User: The target is glutamyl-tRNA amidotransferase: MSIQEKISEDLKTAMKARQADVVTALRGLQSALKNKQIELQRELEDSEVIDVLKSSSKQLKDALQDFLKAERKDLIEKTQTELDLIAKFLPTPMERTKIREHVVKIATDIGVTTVADMGKLMGAVVKAIGATANGEDVRKEVDDFLKGKKE

The starting minibinder is: PPRRSLSRDEAADEFRRAAGEARRALRSGDAPRASLFDLYYPFDRIAASEDFPPEHRRIALRLSSIIYNLARSGRLSPAQRREAEEVIEEARRV

Here is the predicted structure of the unmutated complex.
């Protein structure tokens, strides 16, 4: 079942359950996906759906900062609910412990042991797991590994 | 929380008020993001509510989509601007 089909099914379920905030969030996602389909003039692959969802998440995180500054608790709650919902359809990001395991293995395989080689290690790790790992988490684990080797 | 059932007159008043606010915000081009989200949620609720006639619900669904894109991206494409004007005019006729 495609991610778009799952979004459609969840929308129908939320409508039957009268979950207004969930319905609102899912309709917003469908609108973003529809706009992308019109741009490409074809149906989306799951990888493209994931890209749209990630972009939507980024836009909502930016909006959340505005609402935090304005102390709009109502919009903070709604935005957080939408962000949580988007995350449900995204692949589970690789946990930092798993990222660490990859960093250790790759560093050993390519012989990287010092912070001077951070770029080399970072590039190799991103190539290996970048599709499934959060980029900030990868950077933090690479930094932690290289600093830990020094200590 | 969901609104309780509305009378026909209350529904018409609510739709007309929201449509007027949306018309001003979409034409001005400088509405703050929080204000656009404040406009988006009422239309999304109207689109889903059987308290409103189907024509109002269809218009509300189109407006909510346009406002959502504007609030999130900060701009409307030329095609979206044309659709916004069409929907605003339809809203005035109901």
């Amino acid at each position: 079942m495609s991610i778009q089909e799952k979004i459609s099914e969840d929308l129908k379920t939320a409508m039957k359950a009268r979950q207004a905030d969930v319905v609102t969030a899912l309709r917003g996602l469908q609108s973003a996906l529809k706009n992308k389909q019109i741009e490409l003039q074809r149906e989306l692959e799951d990888s493209e759906v994931i890209d749209v969802l990630k972009s939507s998440s980024k836009q909502l995180k930016d909006a959340l900062q505005d609402f935090l500054k304005a102390e709009r608790k109502d919009l903070i709650e709604k935005t957080q609910t939408e962000l949580d919902l988007i995350a449900k359809f995204l692949p589970t990001p690789m946990e930092r412990t798993k990222i660490r395991e990859h960093v250790v293995k790759i560093a050993t395989d390519i012989g990287v042991t010092t912070v001077a080689d951070m770029g080399k290690l970072m590039g190799a790790v991103v190539k290996a797991i970048g599709a499934t790992a959060n980029g900030e988490d990868v950077r933090k684990e690479v930094d932690d590994f290289l600093k830990g080797k020094k200590e | 929380p969901p609104r309780r059932s509305l009378s026909r007159d209350e529904a018409a008043d609510e739709f007309r008020r929201a449509a007027g606010e949306a018309r001003r915000a979409l034409r001005s081009g400088d509405a703050p993001r929080a204000s656009l989200f404040d406009l988006y949620y009422p239309f999304d609720r109207i689109a889903a509510s059987e308290d409103f006639p189907p024509e109002h619900r269809r218009i509300a669904l189109r407006l909510s989509s346009i406002i959502y894109n504007l609030a999130r991206s900060g701009r409307l494409s030329p095609a979206q601007r044309r659709e916004a004007e069409e929907v605003i005019e339809e809203a005035r006729r109901v």

Advisor: All structures and effects described here are model predictions, untested by experiment.

User: What does F37→N do to the binder?

Advisor: F37, in helix 2, rests against target A63, F67 and L75. The substitution is predicted to weaken binding greatly, and no reliable pose emerges. A small polar amide probably cannot replace an aromatic ring on this hydrophobic patch.

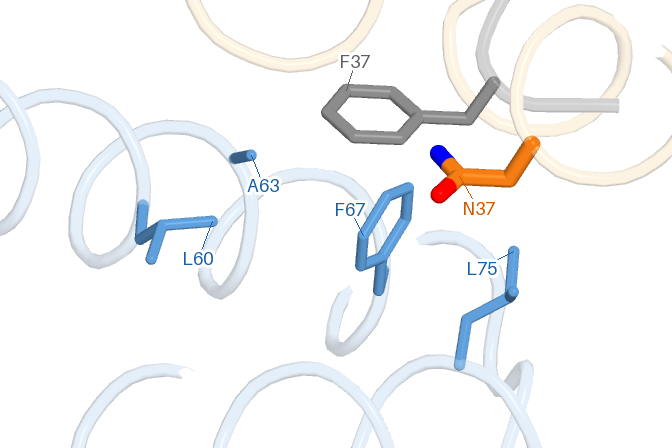
F37→N is shown with target L60, A63, F67 and L75, with the old side chain gray, the new one orange and target residues blue. Each close-up shows one of several predicted models, with close polar atoms joined by dashes; the description keeps to bonds found in a majority of the models.

User: What about R33→S with R72→N?

Advisor: Binder R33 touches target A63 and forms a salt bridge with D66. Binder R72, in helix 3, lies against target Q59 and L60 and pairs with E82. Predicted binding is much weaker, with no dependable placement. Losing long, positive side chains near acidic partners may be responsible, though neither substitution is isolated.

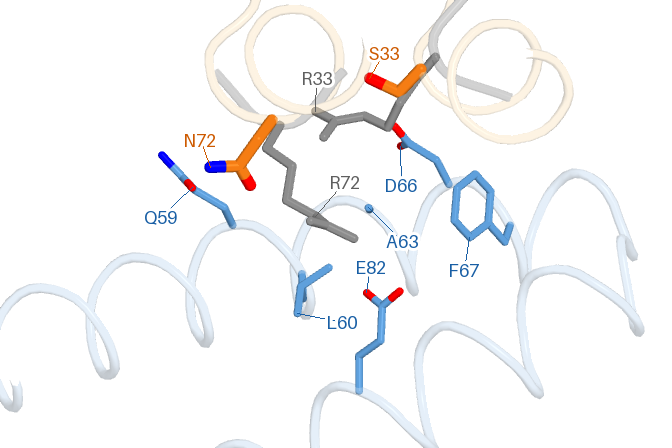
R33→S and R72→N are overlaid on the earlier pose beside target Q59, L60, A63, D66 and E82.

User: And F37→L, D38→Y and N69→A together?

Advisor: F37 covers the hydrophobic patch, D38 pairs with target R72 near target D74, and N69 grazes target S31 and N35. This variant is predicted to weaken binding sharply, leaving the pose uncertain. Reduced hydrophobic coverage and a lost salt bridge could both contribute.

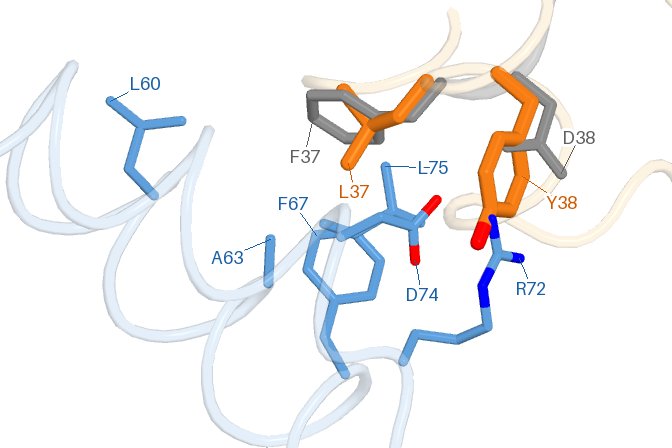
F37→L and D38→Y are overlaid on the earlier pose beside target F67, R72, D74 and L75.

User: How does A34→Y fare?

Advisor: A34, in helix 2, sits against target F67. Tyrosine is predicted to weaken binding. No trustworthy pose results, perhaps because the large, rigid ring does not fit there.

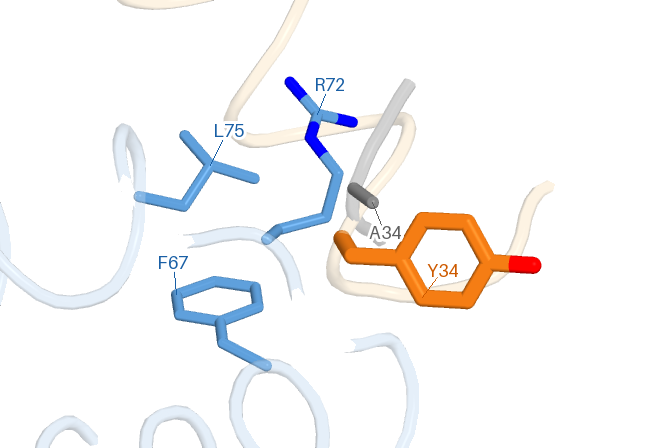
A34→Y is shown with target F67, R72 and L75.

User: And A34→I?

Advisor: This replaces the same alanine beside target F67. It is predicted to strengthen binding, and the variant becomes the reference, the design that substitutions are now made on and compared with. I34 still contacts F67, and its compact, branched side chain probably fills the space more fully.

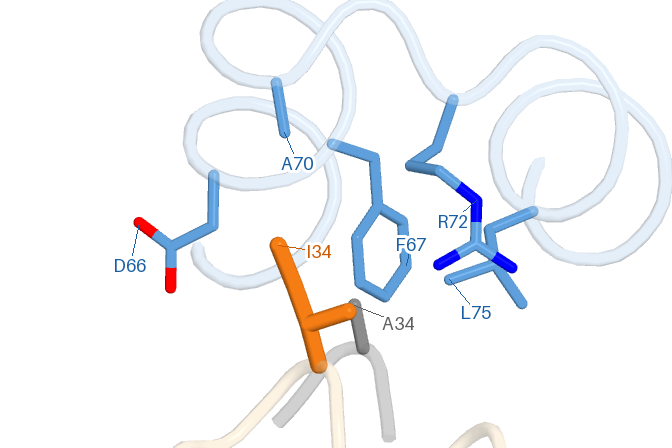
A34→I is shown with target D66, F67, A70, R72 and L75.

User: What happens with I34→M, Y41→D and S65→N?

Advisor: I34 touches target F67, Y41 lies against target T24, L75 and K78, and S65 hydrogen-bonds to target S31. Modelled binding weakens greatly, without a reliable pose. Putting a charge where a ring met L75 may be costly, but any of the three could matter.

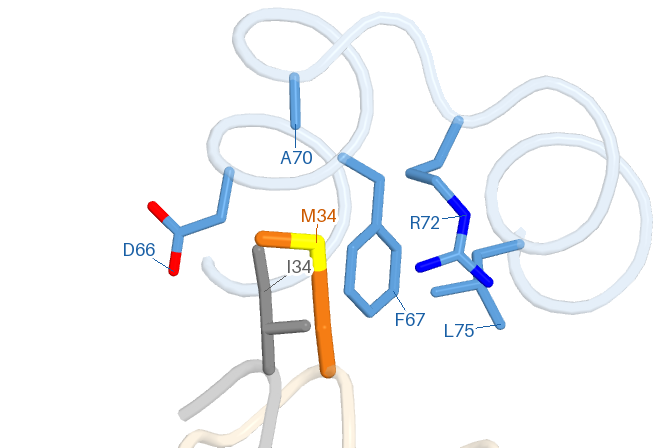
I34→M is shown with target D66, F67, A70, R72 and L75.

User: What about R3→N with N69→Q?

Advisor: R3, in a loop, has no persistent target contact, while N69 in helix 3 hydrogen-bonds to target N35 in the reference. The pair is predicted to weaken binding severely. The placement is uncertain, and the contacts do not explain so large a loss.

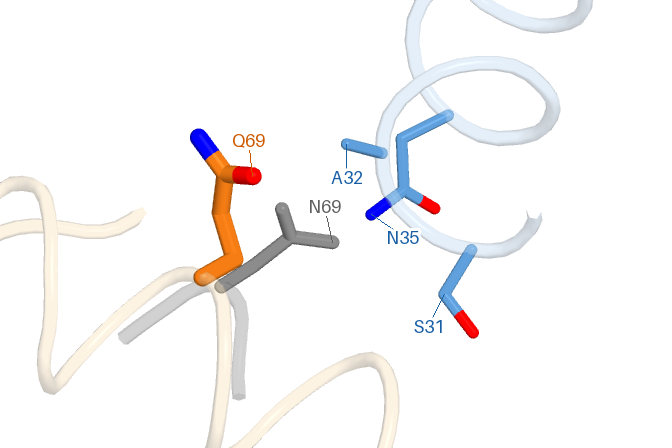
N69→Q is shown with target S31, A32 and N35.

User: And A48→L, L61→E and N69→Q?

Advisor: A48 brushes target R27, L61 has no stable partner, and N69 has its hydrogen bond to target N35. Together they are predicted to strengthen binding, and all three enter the reference. L48 now rests against R27, E61 just reaches it, and Q69 only skims N35. Added packing and a negative charge near that arginine plausibly help. N69→Q appears in both a loss and a gain, so its own effect is unclear.

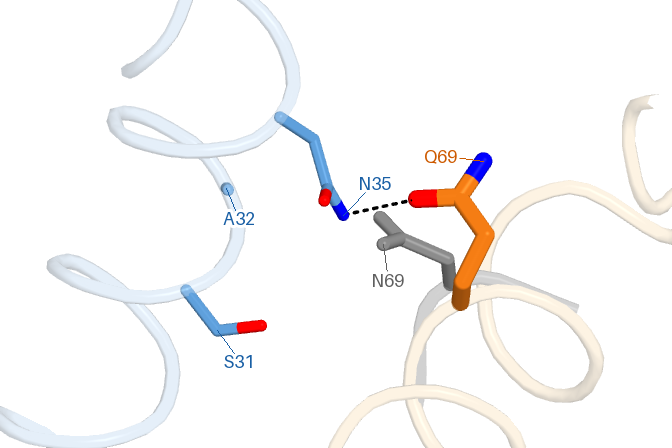
N69→Q is shown beside target S31, A32 and N35.

User: What do D44→L and A47→W do?

Advisor: In helix 2, D44 hydrogen-bonds to target T24 and forms a salt bridge with R27, which binder A47 lightly touches. Binding is predicted to weaken greatly. L44 lies against T24 and R27, and W47 against R27, suggesting that nonpolar contact does not make up for the aspartate's polar bonds.

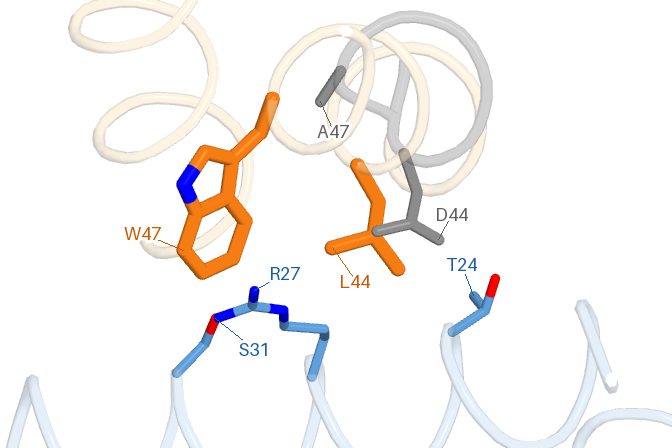
D44→L and A47→W are shown with target T24, R27 and S31.

User: How about D44→G with Y68→W?

Advisor: D44 holds target T24 and R27, while Y68 in helix 3 covers target G28 and hydrogen-bonds to E82. The prediction is much weaker binding. G44 makes little contact, while W68 keeps both partners and adds target L29. The binder shifts, gaining some contacts but separating its Y41 from T24 and its L48 from R27. The missing salt bridge and bulkier ring may both contribute.

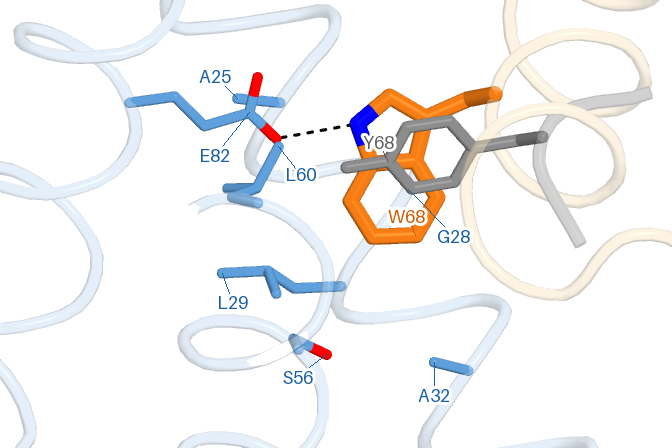
Y68→W is shown with target residues including G28, L29 and E82.

User: And A47→I with Q80→E?

Advisor: A47 grazes target R27, and Q80 in helix 4 grazes target N35. These substitutions are predicted to weaken binding sharply, with no dependable pose. Such light original contacts offer no clear explanation.

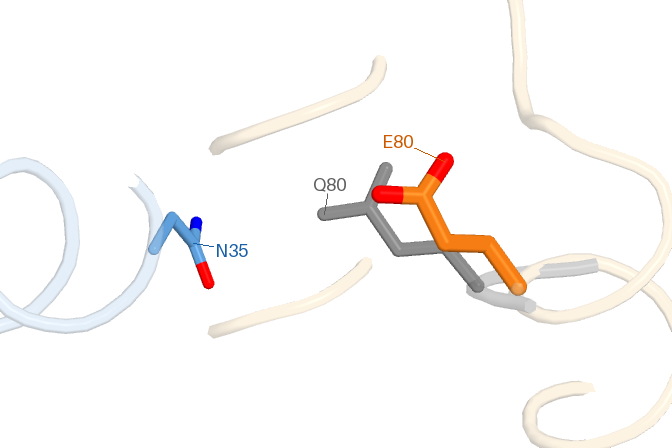
Q80→E is overlaid on the earlier pose beside target N35.

User: What does D44→G do alone?

Advisor: It removes the side chain bonded to target T24 and R27, and is predicted to weaken binding. G44 scarcely reaches T24. Binder Y41 and L48 again lose T24 and R27, although binder Y40 bonds to the T24 backbone and L48 finds target V23. The aspartate's polar bonds probably matter, and glycine may also loosen the helix. The larger loss alongside Y68→W suggests that tryptophan adds harm in that pairing.

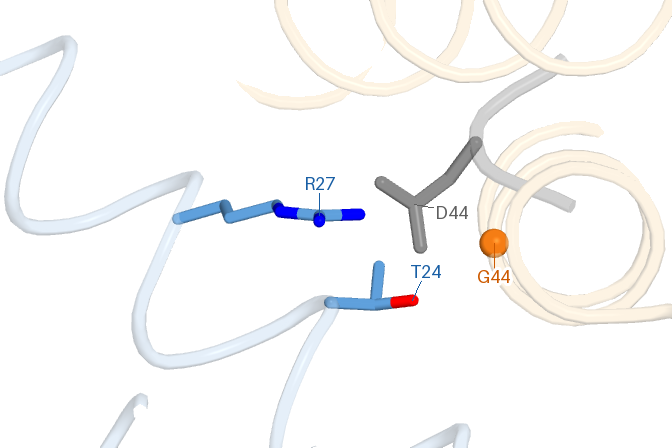
D44→G is shown with target T24 and R27.

User: What about Y41→N with Y68→S?

Advisor: Y41 contacts target T24, L75 and K78, and Y68 contacts target G28 and E82. Predicted binding weakens greatly. N41 hydrogen-bonds to K78, S68 hardly meets G28, and the binder moves, breaking the salt bridge from its D44 to target R27 while forming contacts elsewhere. The rings probably supply breadth that small polar residues lack.

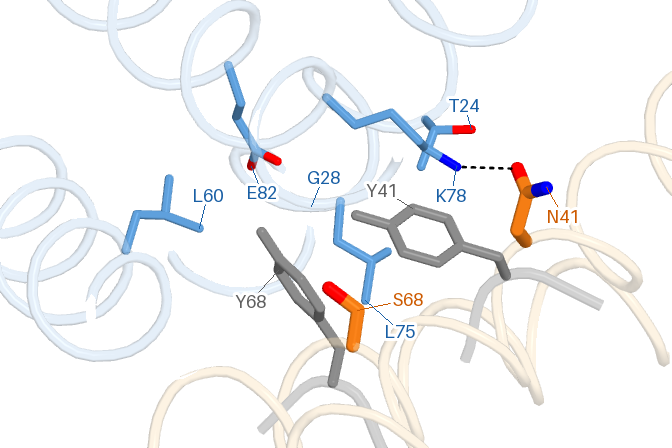
Y41→N and Y68→S are shown with target T24, G28, L75, K78 and E82.

User: And P1→S with R72→K?

Advisor: P1 makes no lasting target contact. Binder R72 now touches target A32, Q59 and L60 and hydrogen-bonds to S56 and Q59. This variant is predicted to strengthen binding and becomes the reference. K72 keeps the S56 bond and the packing against Q59 and L60, S1 stays free, and binder S65 gains a hydrogen bond to target N35. The slimmer lysine may fit better, though its effect is not isolated.

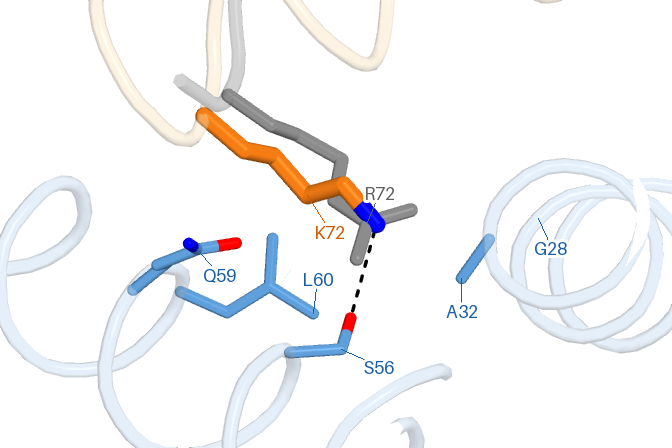
Binder R72→K is shown with target G28, A32, S56, Q59 and L60.

User: What about F37→Y, R62→L and K72→E?

Advisor: F37 sits among target L60, A63, F67 and L75, R62 has no consistent target partner, and K72 meets target S56, Q59 and L60. Binding is predicted to weaken severely, and the pose is unresolved. A hydroxyl in the hydrophobic patch and a negative charge near target E82 are both possible causes.

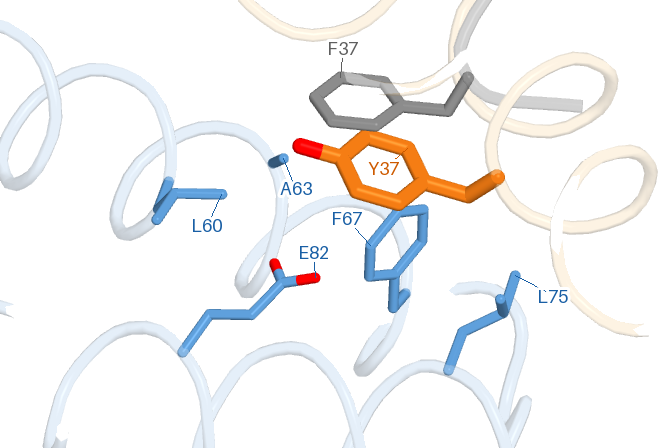
F37→Y is shown with target L60, A63, F67, L75 and E82.

User: Which design is best overall?

Advisor: It carries P1→S, A34→I, A48→L, L61→E, N69→Q and R72→K, and is predicted to bind much more strongly than the start, with a confidently modelled interface: SPRRSLSRDEAADEFRRAAGEARRALRSGDAPRISLFDLYYPFDRIALSEDFPPEHRRIAERLSSIIYQLAKSGRLSPAQRREAEEVIEEARRV

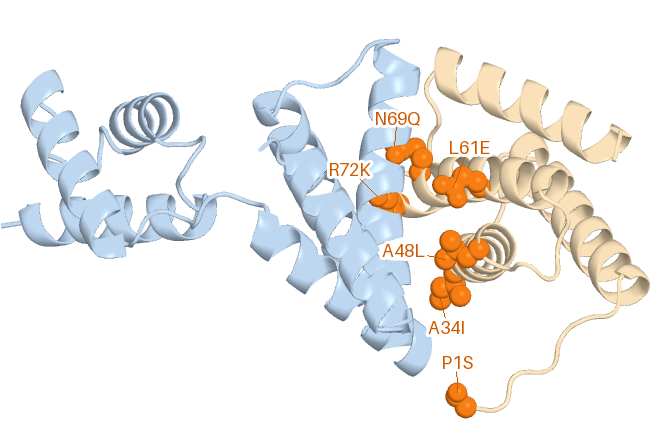
The final complex shows the target in pale blue, the binder in pale orange and the changed side chains as orange spheres.

User: What does this target want from a binder?

Advisor: The predictions favor hydrophobic coverage around target F67, with phenylalanine at binder position 37 and compact isoleucine at 34, plus aspartate at 44 to pair with target R27. Single substitutions support these three choices.

Evidence elsewhere comes from combined substitutions and modelled contacts. It favors binder L48 and E61 around target R27, tyrosines at 41 and 68, and lysine at 72 against target S56, Q59 and L60. Binder R33 pairs with target D62 and D66, binder D38 with target R72, and binder S65 hydrogen-bonds to target S31 and N35.

The predictions disfavor asparagine at binder position 37, tyrosine at 34 and loss of the acid at 44. Less certainly, they argue against shrinking the tyrosines at 41 and 68 or giving up the positive charges at 33 and 72.